A phenylalanine in a loop, with a methionine on one side and a run of glycines on the other, marks this site on a TfoX N-terminal domain-containing protein from Ktedonobacterales. The binder is a nanobody of 118 residues, numbered sequentially rather than by an antibody scheme. Every structure and binding outcome here is a computed prediction, not a measurement.

Target sequence: MALTEKQQQILIQVEQAAQFYPHLEITFRKMFGGGMIYNAGRPIGSLTKQGLSLKLNADDRDLLLQEPGAEPLQHDGEAPSKQYVIVPEQISAEPEQLGPWLERSVSYVLTIPVKPRKKR

Starting nanobody: QVQLVESGGGLVQAGGSLRLSCAASGSTFSTLNFGWYRQAPGKERELVAAIIREIEYIYYADSVKGRFTISRDNAKNTVYLQMNSLKPEDTAVYYCAARDPALDTQYWGQGTQVTVSS

Modelled complex:
């Protein structure tokens, strides 16, 4: 499944934004209808028909939602995501604007405990 | 290697229901993400529904929202597509697909025919 032109442009902006933060290990993997964005193997965002989304803690989620066009990631008939927020175009189109949000997402994900695996 | 086997297709009258099943084997089921695609004659294959575990949500195409429901049963290693209020335009071959997030490979089933008569 190929990315749309809009999705390809957003991915370019993510890659450019990540260059400002050399400690980040951003990767992208295609997924149904778009893709997932990872840092060091942990999911931090998605690229779907709804655009770019980032996983954020509660404070940063609330901050981003104040921006015009920001919305929780949501599929039809379901509750809005509690953690993933769609990044509005005025931010995702500008690598210098996007970069701090990538950093906030990565920082949040690093604080999330890894769920215990079965020990049997 | 992941193997996917679809079942549950058939002929149904408009307004009716079918449930498709996709049995998965050959890899750890709980680590996979799944999608249902369909391809009608003369049209391109389209994504209809998906379960994307990493972002904790489910996707539906606009044309099936409110009528189709994707679900998974980890105990049976099976993904389902419940199709309600079927329309003639839903007639297609339906394919199950799976993706392991650790690999850049998408696995496909053989497809199951769904025919909706008016």
């Amino acid at each position: 499944m190929a990315l749309t032109e809009k999705q390809q442009q957003i991915l370019i902006q993510v890659e450019q934004a990540a260059q400002f933060y050399p400690h980040l290990e951003i990767t992208f993997r295609k997924m149904f209808g778009g893709g997932m964005i990872y840092n060091a193997g942990r999911p931090i965002g998605s690229l779907t028909k709804q655009g770019l989304s980032l996983k954020l803690n509660a404070d940063d989620r609330d901050l981003l939602l104040q921006e015009p066009g920001a919305e929780p990631l949501q599929h039809d008939g379901e509750a809005p995501s509690k953690q993933y927020v769609i990044v509005p175009e005025q931010i995702s189109a500008e690598p210098e604007q996007l970069g701090p949000w990538l950093e906030r997402s990565v920082s949040y994900v690093l604080t999330i405990p890894v769920k215990p695996r079965k020990k049997r | 290697q992941v193997q996917l086997v679809e079942s549950g297709g058939g002929l149904v009258q408009a307004g009716g229901s079918l449930r498709l099943s996709c049995a998965a084997s050959g890899s750890t089921f709980s680590t996979l993400n799944f999608g249902w695609y369909r391809q009608a004659p003369g049209k391109e294959r389209e994504l209809v529904a998906a379960i994307i575990r990493e972002i904790e949500y489910i996707y539906y195409a606009d044309s099936v929202k409110g009528r189709f429901t994707i679900s998974r049963d980890n105990a049976k290693n099976t993904v389902y597509l419940q199709m309600n209020s079927l329309k003639p335009e839903d007639t297609a071959v339906y394919y199950c697909a799976a993706r392991d997030p650790a690999l850049d490979t998408q696995y496909w089933g053989q497809g199951t025919q769904v025919t909706v008569s008016s």

In the starting model, the target's Phe32 is surrounded by the binder's Asn33 (CDR1), Ala50 (CDR2), Ala97, Arg99 and Gln106 (CDR3), and Tyr37 and Leu47 (framework). CDR2 also reaches the target's Met36, Leu73, His75 and Tyr84. Each step mutates the binder and is compared with the template, the best design so far.

## Step 1: positions 55 and 58

How do proline in place of Ile55 and lysine in place of Ile58 change binding? Together they boost predicted binding, and the variant becomes the template.

In CDR2, Pro55 keeps isoleucine's contacts with the target's Met36, Ser46, Leu73 and Tyr84. Ile58 only grazes the target's His75, whereas Lys58 forms a salt bridge with its Glu78. The binder's Glu54 loses contact with Met36. The new charge pair is a plausible source of the gain, but this step cannot separate the mutations.

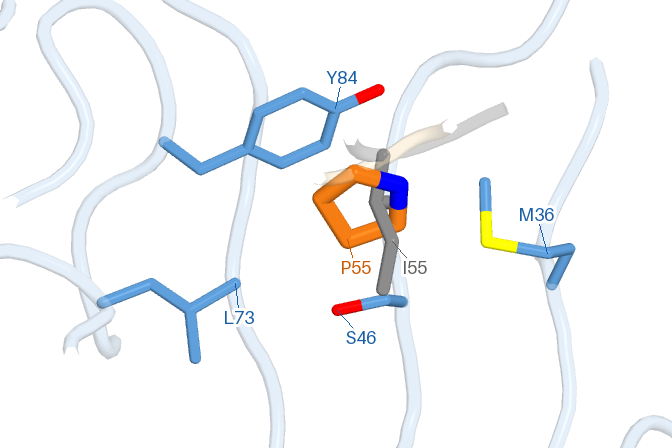
Proline in place of Ile55 beside Met36, Ser46, Leu73 and Tyr84, with the old side chain gray, the new one orange and target residues blue. Each close-up shows one of several predicted models, with close polar atoms joined by dashes; the text follows the consensus of the predictions, so the two can differ.

## Step 2: position 99

Does histidine in place of Arg99 improve binding? No, it makes predicted binding worse.

Arg99, in CDR3, lies against the target's Phe32. Histidine is shorter and usually uncharged, so it may cover the ring less well, but the variant has no reliable pose to confirm this.

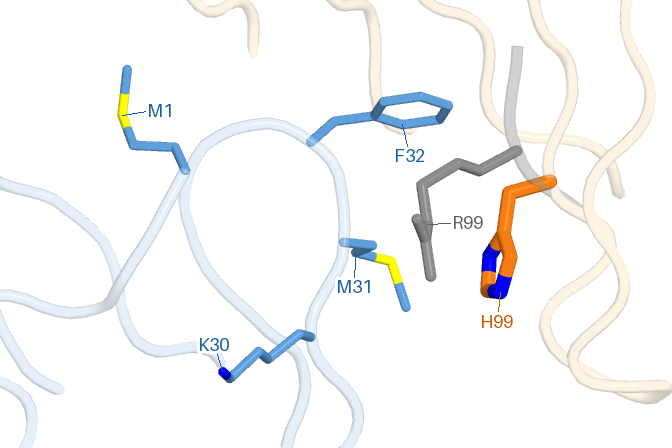
Histidine in place of Arg99, with the target's Lys30, Met31 and Phe32.

## Step 3: positions 55 and 57

With glutamine in place of Pro55 and tryptophan in place of Tyr57, would the complex be more or less stable? Much less stable, the prediction says.

In the template, Pro55 sits on the largely hydrophobic patch around the target's Leu73, and Tyr57 rests on its Thr48 and His75. The variant cannot be placed with confidence. A polar amide on that patch or a bulkier ring at 57 could each be responsible.

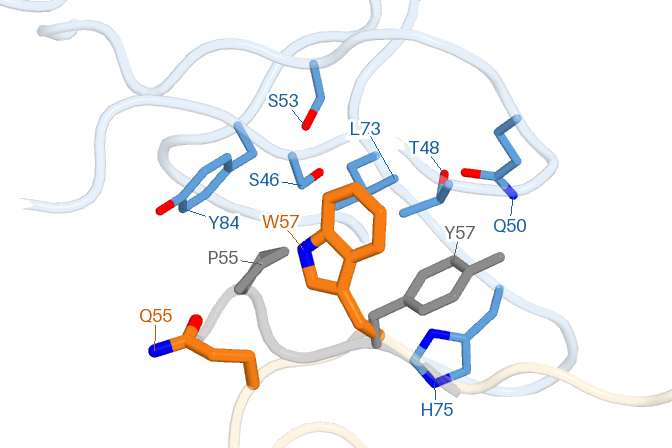
Glutamine in place of Pro55 and tryptophan in place of Tyr57, laid onto the template's pose near Thr48, Leu73, His75 and Tyr84.

## Step 4: position 58

What does tyrosine in place of Lys58 do to binding? It erodes predicted binding.

Tyrosine still touches the target's Glu78 but cannot form a salt bridge. A new hydrogen bond from the backbone of the binder's Glu56 to the target's His75 does not make up the difference. This suggests that lysine's charge matters, so Lys58 stays.

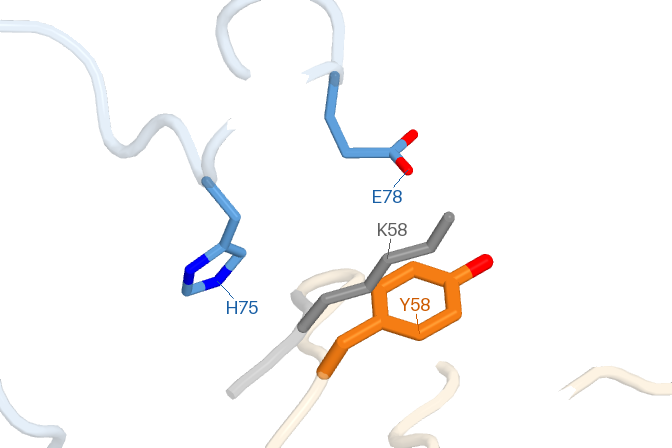
Tyrosine in place of Lys58, beside the target's His75 and Glu78.

## Step 5: position 98

Does phenylalanine in place of Ala98 help binding? No, predicted binding is far worse.

Ala98, in CDR3, only brushes the target's Phe32, and the variant finds no dependable pose. A large ring here may disturb the neighboring Ala97 and Arg99, which both press on Phe32.

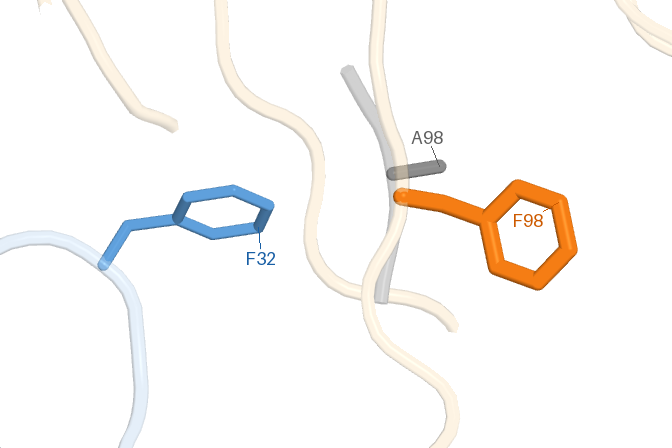
Phenylalanine in place of Ala98, near the target's Phe32.

## Step 6: position 52

If tryptophan went in place of Ile52, would the complex be more or less stable? More stable in the model, and this variant is the new template.

Ile52, in CDR2, touches the target's Phe32. Tryptophan spreads across Met31, Phe32, Gly34, Gly35, Met36, Ser46 and Thr48, and hydrogen bonds to the Phe32 backbone. Glycines leave the main chain exposed, which probably suits a broad, flat ring bearing a hydrogen bond donor.

Elsewhere, the binder's Asn33 gains contact with Met31, and its Pro101 backbone bonds to the target's Tyr38. Its Glu54 and Pro55 lose contact with the target's Pro43 and Met36, respectively.

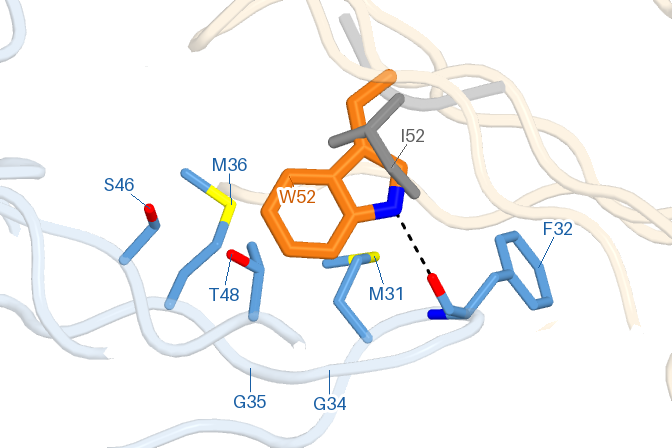
Tryptophan in place of Ile52, with the target's Met31, Phe32, Gly34, Gly35 and Met36.

## Step 7: position 52

How does tyrosine in place of Trp52 affect binding? It sharply erodes predicted binding.

No trustworthy pose replaces tryptophan's broad contact with the target's loop. Tyrosine has a smaller ring and carries its donor in a different place. Since isoleucine also supports a pose here, the problem is probably shape rather than size alone.

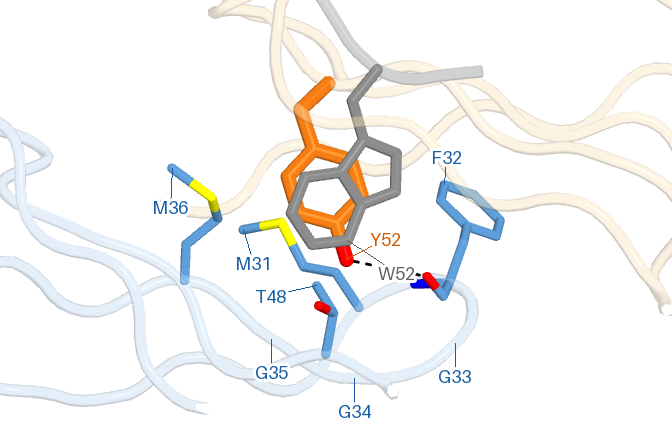
Tyrosine in place of Trp52, by the target's Met31, Phe32 and neighboring glycines.

## Step 8: position 59

Is binding improved by asparagine in place of Tyr59? No, it is predicted to be far worse.

Tyr59, at the end of CDR2, leans on the target's Gly33. A short, polar asparagine may leave that part of the loop uncovered, though the variant's placement is too uncertain to tell.

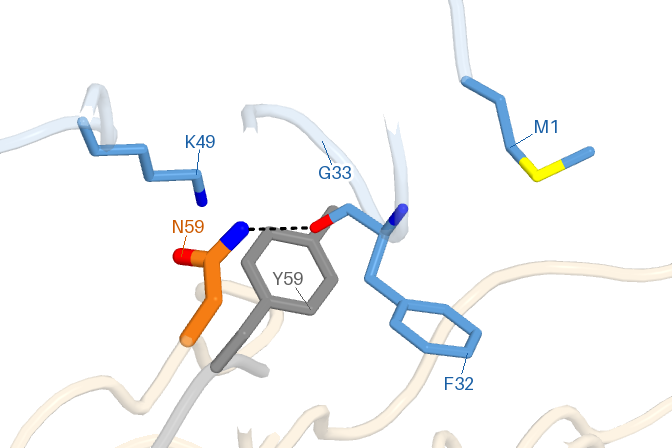
Asparagine in place of Tyr59, with the target's Phe32, Gly33 and Lys49.

## Step 9: positions 31 and 33

Would serine in place of Thr31 and leucine in place of Asn33 make the complex more or less stable? Much less stable, as computed.

In CDR1, Thr31 has no consistent target contact, while Asn33 touches the target's Met31 and Phe32. That makes leucine the likelier cause, but the mutations come together and leave no reliable pose.

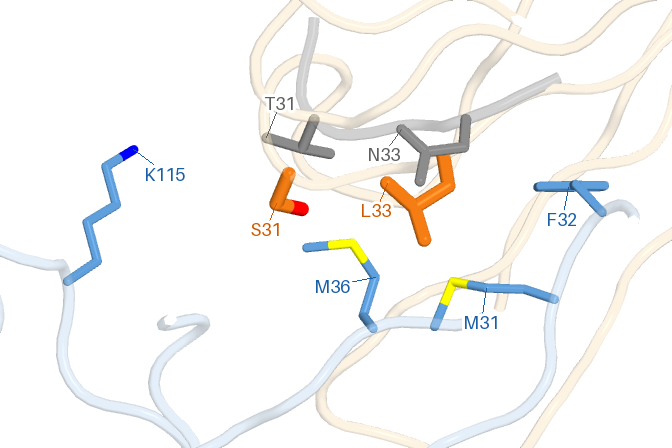
Serine in place of Thr31 and leucine in place of Asn33, with the target's Met31, Phe32 and Met36.

## Step 10: position 35

How does serine in place of the binder's Gly35 change binding? It greatly weakens predicted binding.

This CDR1 glycine lies just within reach of the target's Phe32, and the variant does not settle into a clear pose. Even a small side chain may take up room that the phenyl ring needs.

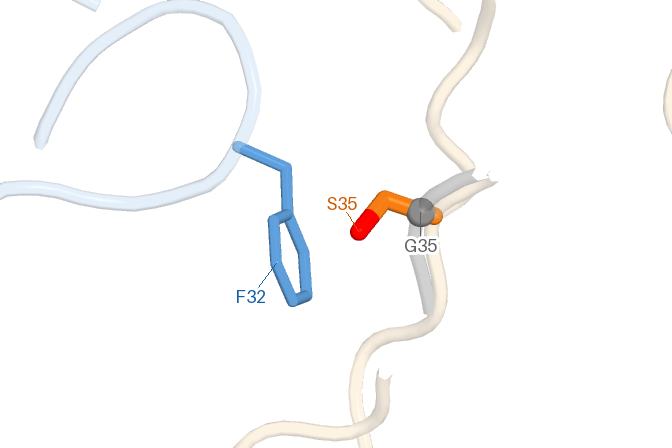
Serine in place of Gly35, laid onto the template's pose beside the target's Phe32.

## Step 11: position 103

Does glutamine in place of Leu103 improve binding? No, it makes predicted binding worse.

Either residue at this CDR3 position makes only glancing contact with the target's Arg29, so the contacts do not explain the loss.

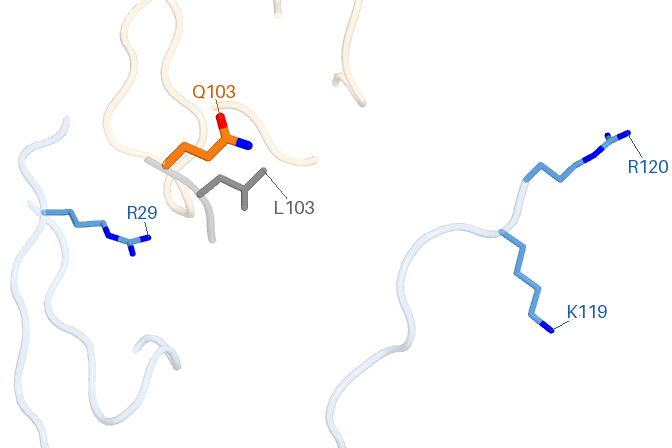
Glutamine in place of Leu103, with the target's Arg29, Lys119 and Arg120.

## Step 12: position 55

With leucine in place of Pro55, would the complex be more or less stable? It is predicted to be more stable, and the variant takes over as the template.

Leucine keeps the target's Leu73 and Tyr84, trades Ser46 for Met36, and makes a backbone hydrogen bond to His75. It plausibly fills the hydrophobic patch while freeing the main chain from proline's ring.

The binder's Tyr57 gains a hydrogen bond to the backbone of the target's Lys49. Its Glu54 now touches Met31 and Met36, giving up a salt bridge to the target's Lys55 and a hydrogen bond to Tyr84. Its Asn33 loses contact with Met31.

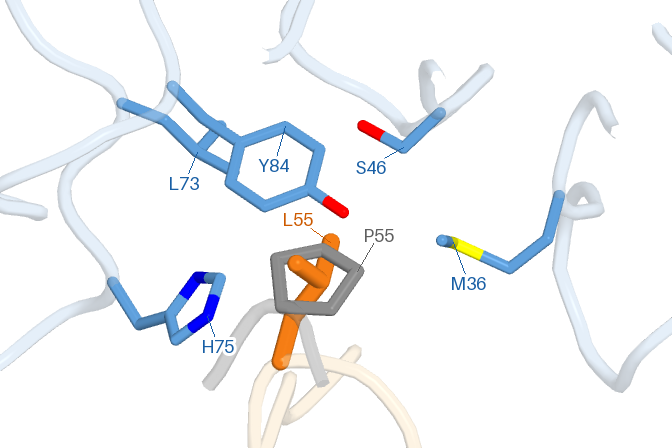
Leucine in place of Pro55, with the target's Met36, Leu73, His75 and Tyr84.

## Step 13: position 33

What does serine in place of Asn33 do to binding? It erodes predicted binding severely.

Serine still touches the target's Phe32, while the binder's Lys65 ends up near the like-charged target Lys49. These changes hardly account for so large a drop. With step 9, the result hints that asparagine's particular size and polarity suit this position.

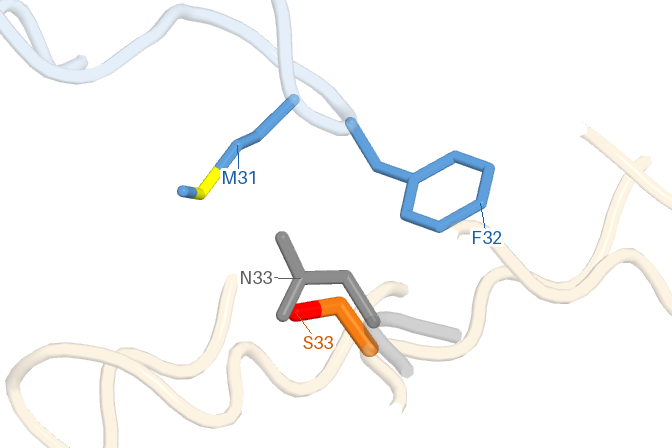
Serine in place of Asn33, beside the target's Met31 and Phe32.

## Step 14: positions 99 and 101

Do histidine in place of Arg99 and glutamine in place of Pro101 improve binding? No, predicted binding is far worse.

In this template, Arg99 lies against the target's Lys30 and Phe32 and hydrogen bonds to the Lys30 backbone. His99 touches Met1 and Phe32 instead. Gln101 bonds to that backbone, but exchanges proline's contact with the target's Met31 for Arg29.

CDR2 also loosens: Trp52 loses its packing on Phe32, and Leu55 and Tyr57 lose their hydrogen bonds to the target's His75 and Lys49.

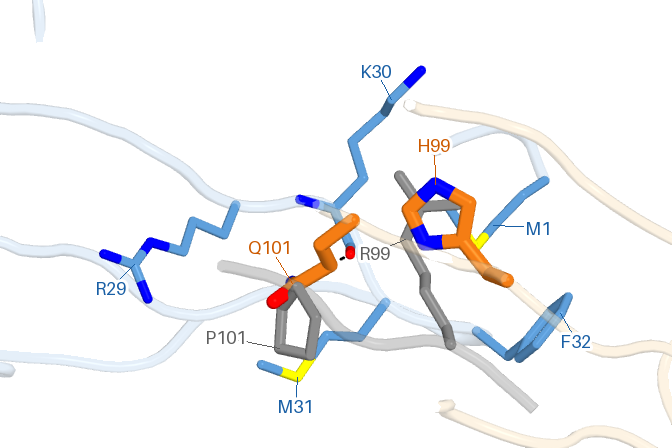
Histidine in place of Arg99 and glutamine in place of Pro101, with the target's Arg29, Lys30, Met31 and Phe32.

## Step 15: position 99

If only histidine went in place of Arg99, would the complex be more or less stable? Less stable, according to the model.

His99 again touches the target's Met1 and Phe32 and loses Lys30. Arginine fares better despite sitting near that lysine's positive charge, and it also wins in step 2, so its reach probably matters. The milder loss compared with step 14 suggests that Gln101 adds harm there.

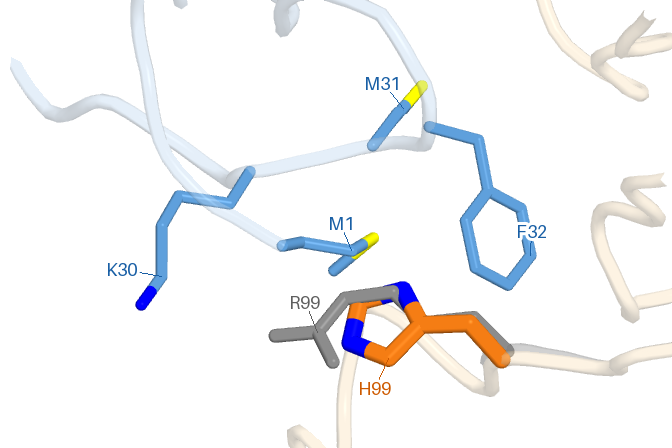
Histidine in place of Arg99, with the target's Met1, Lys30 and Phe32.

## Step 16: position 104

How does asparagine in place of Asp104 change binding? It sharply reduces predicted binding.

Asp104, in CDR3, only skims the target's Lys30, and the variant yields no convincing pose. The negative charge may offset nearby positive residues or steady the loop, but so slight a contact cannot settle the matter.

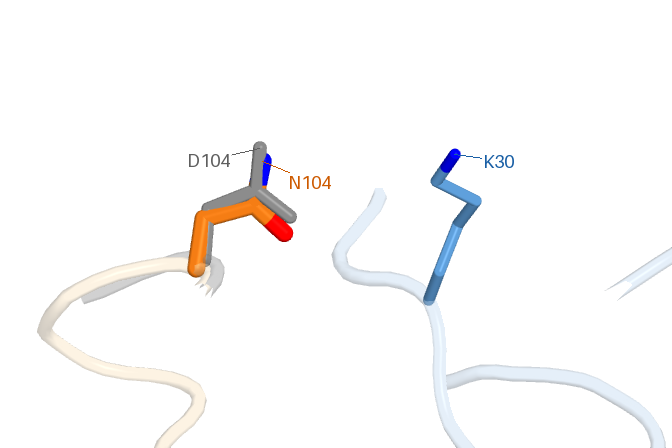
Asparagine in place of Asp104, laid onto the template's pose near the target's Lys30.

## What does this target want from a binder?

The best design is the template from step 12, carrying Trp52, Leu55 and Lys58. Its predicted binding is far better than the starting nanobody's, and its modelled interface is moderately confident.

Final nanobody: QVQLVESGGGLVQAGGSLRLSCAASGSTFSTLNFGWYRQAPGKERELVAAIWRELEYKYYADSVKGRFTISRDNAKNTVYLQMNSLKPEDTAVYYCAARDPALDTQYWGQGTQVTVSS

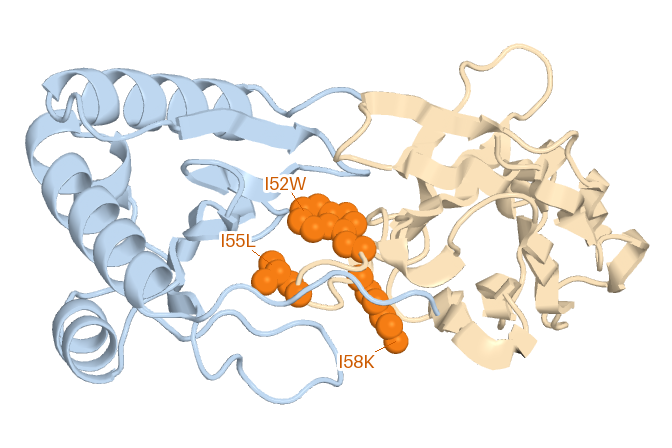
The whole final complex, with the target pale blue, the binder pale orange and the side chains that differ from the start as orange spheres.

The predictions favor a close-fitting pocket for the target's Phe32, lined by the binder's Asn33, Tyr37, Leu47, Ala50, Ala97, Arg99 and Gln106, with Gly35 and Ala98 kept small. In CDR2 they favor tryptophan at 52 across the glycine-rich loop, a hydrophobic leucine at 55 against the target's Met36, Leu73 and Tyr84, and a positive charge at 58 facing its Glu78. Tyr57 and Tyr59 add contacts, while the framework's Asp62 and Lys65, neither of them varied, pair with the target's Lys49 and Asp76.

The predictions argue against adding bulk at 35 or 98, putting tyrosine at 52 or 58, and shortening Asn33, Tyr59 or Arg99. They also favor keeping Pro101, Leu103 and Asp104 in CDR3, even though the last two scarcely reach the target.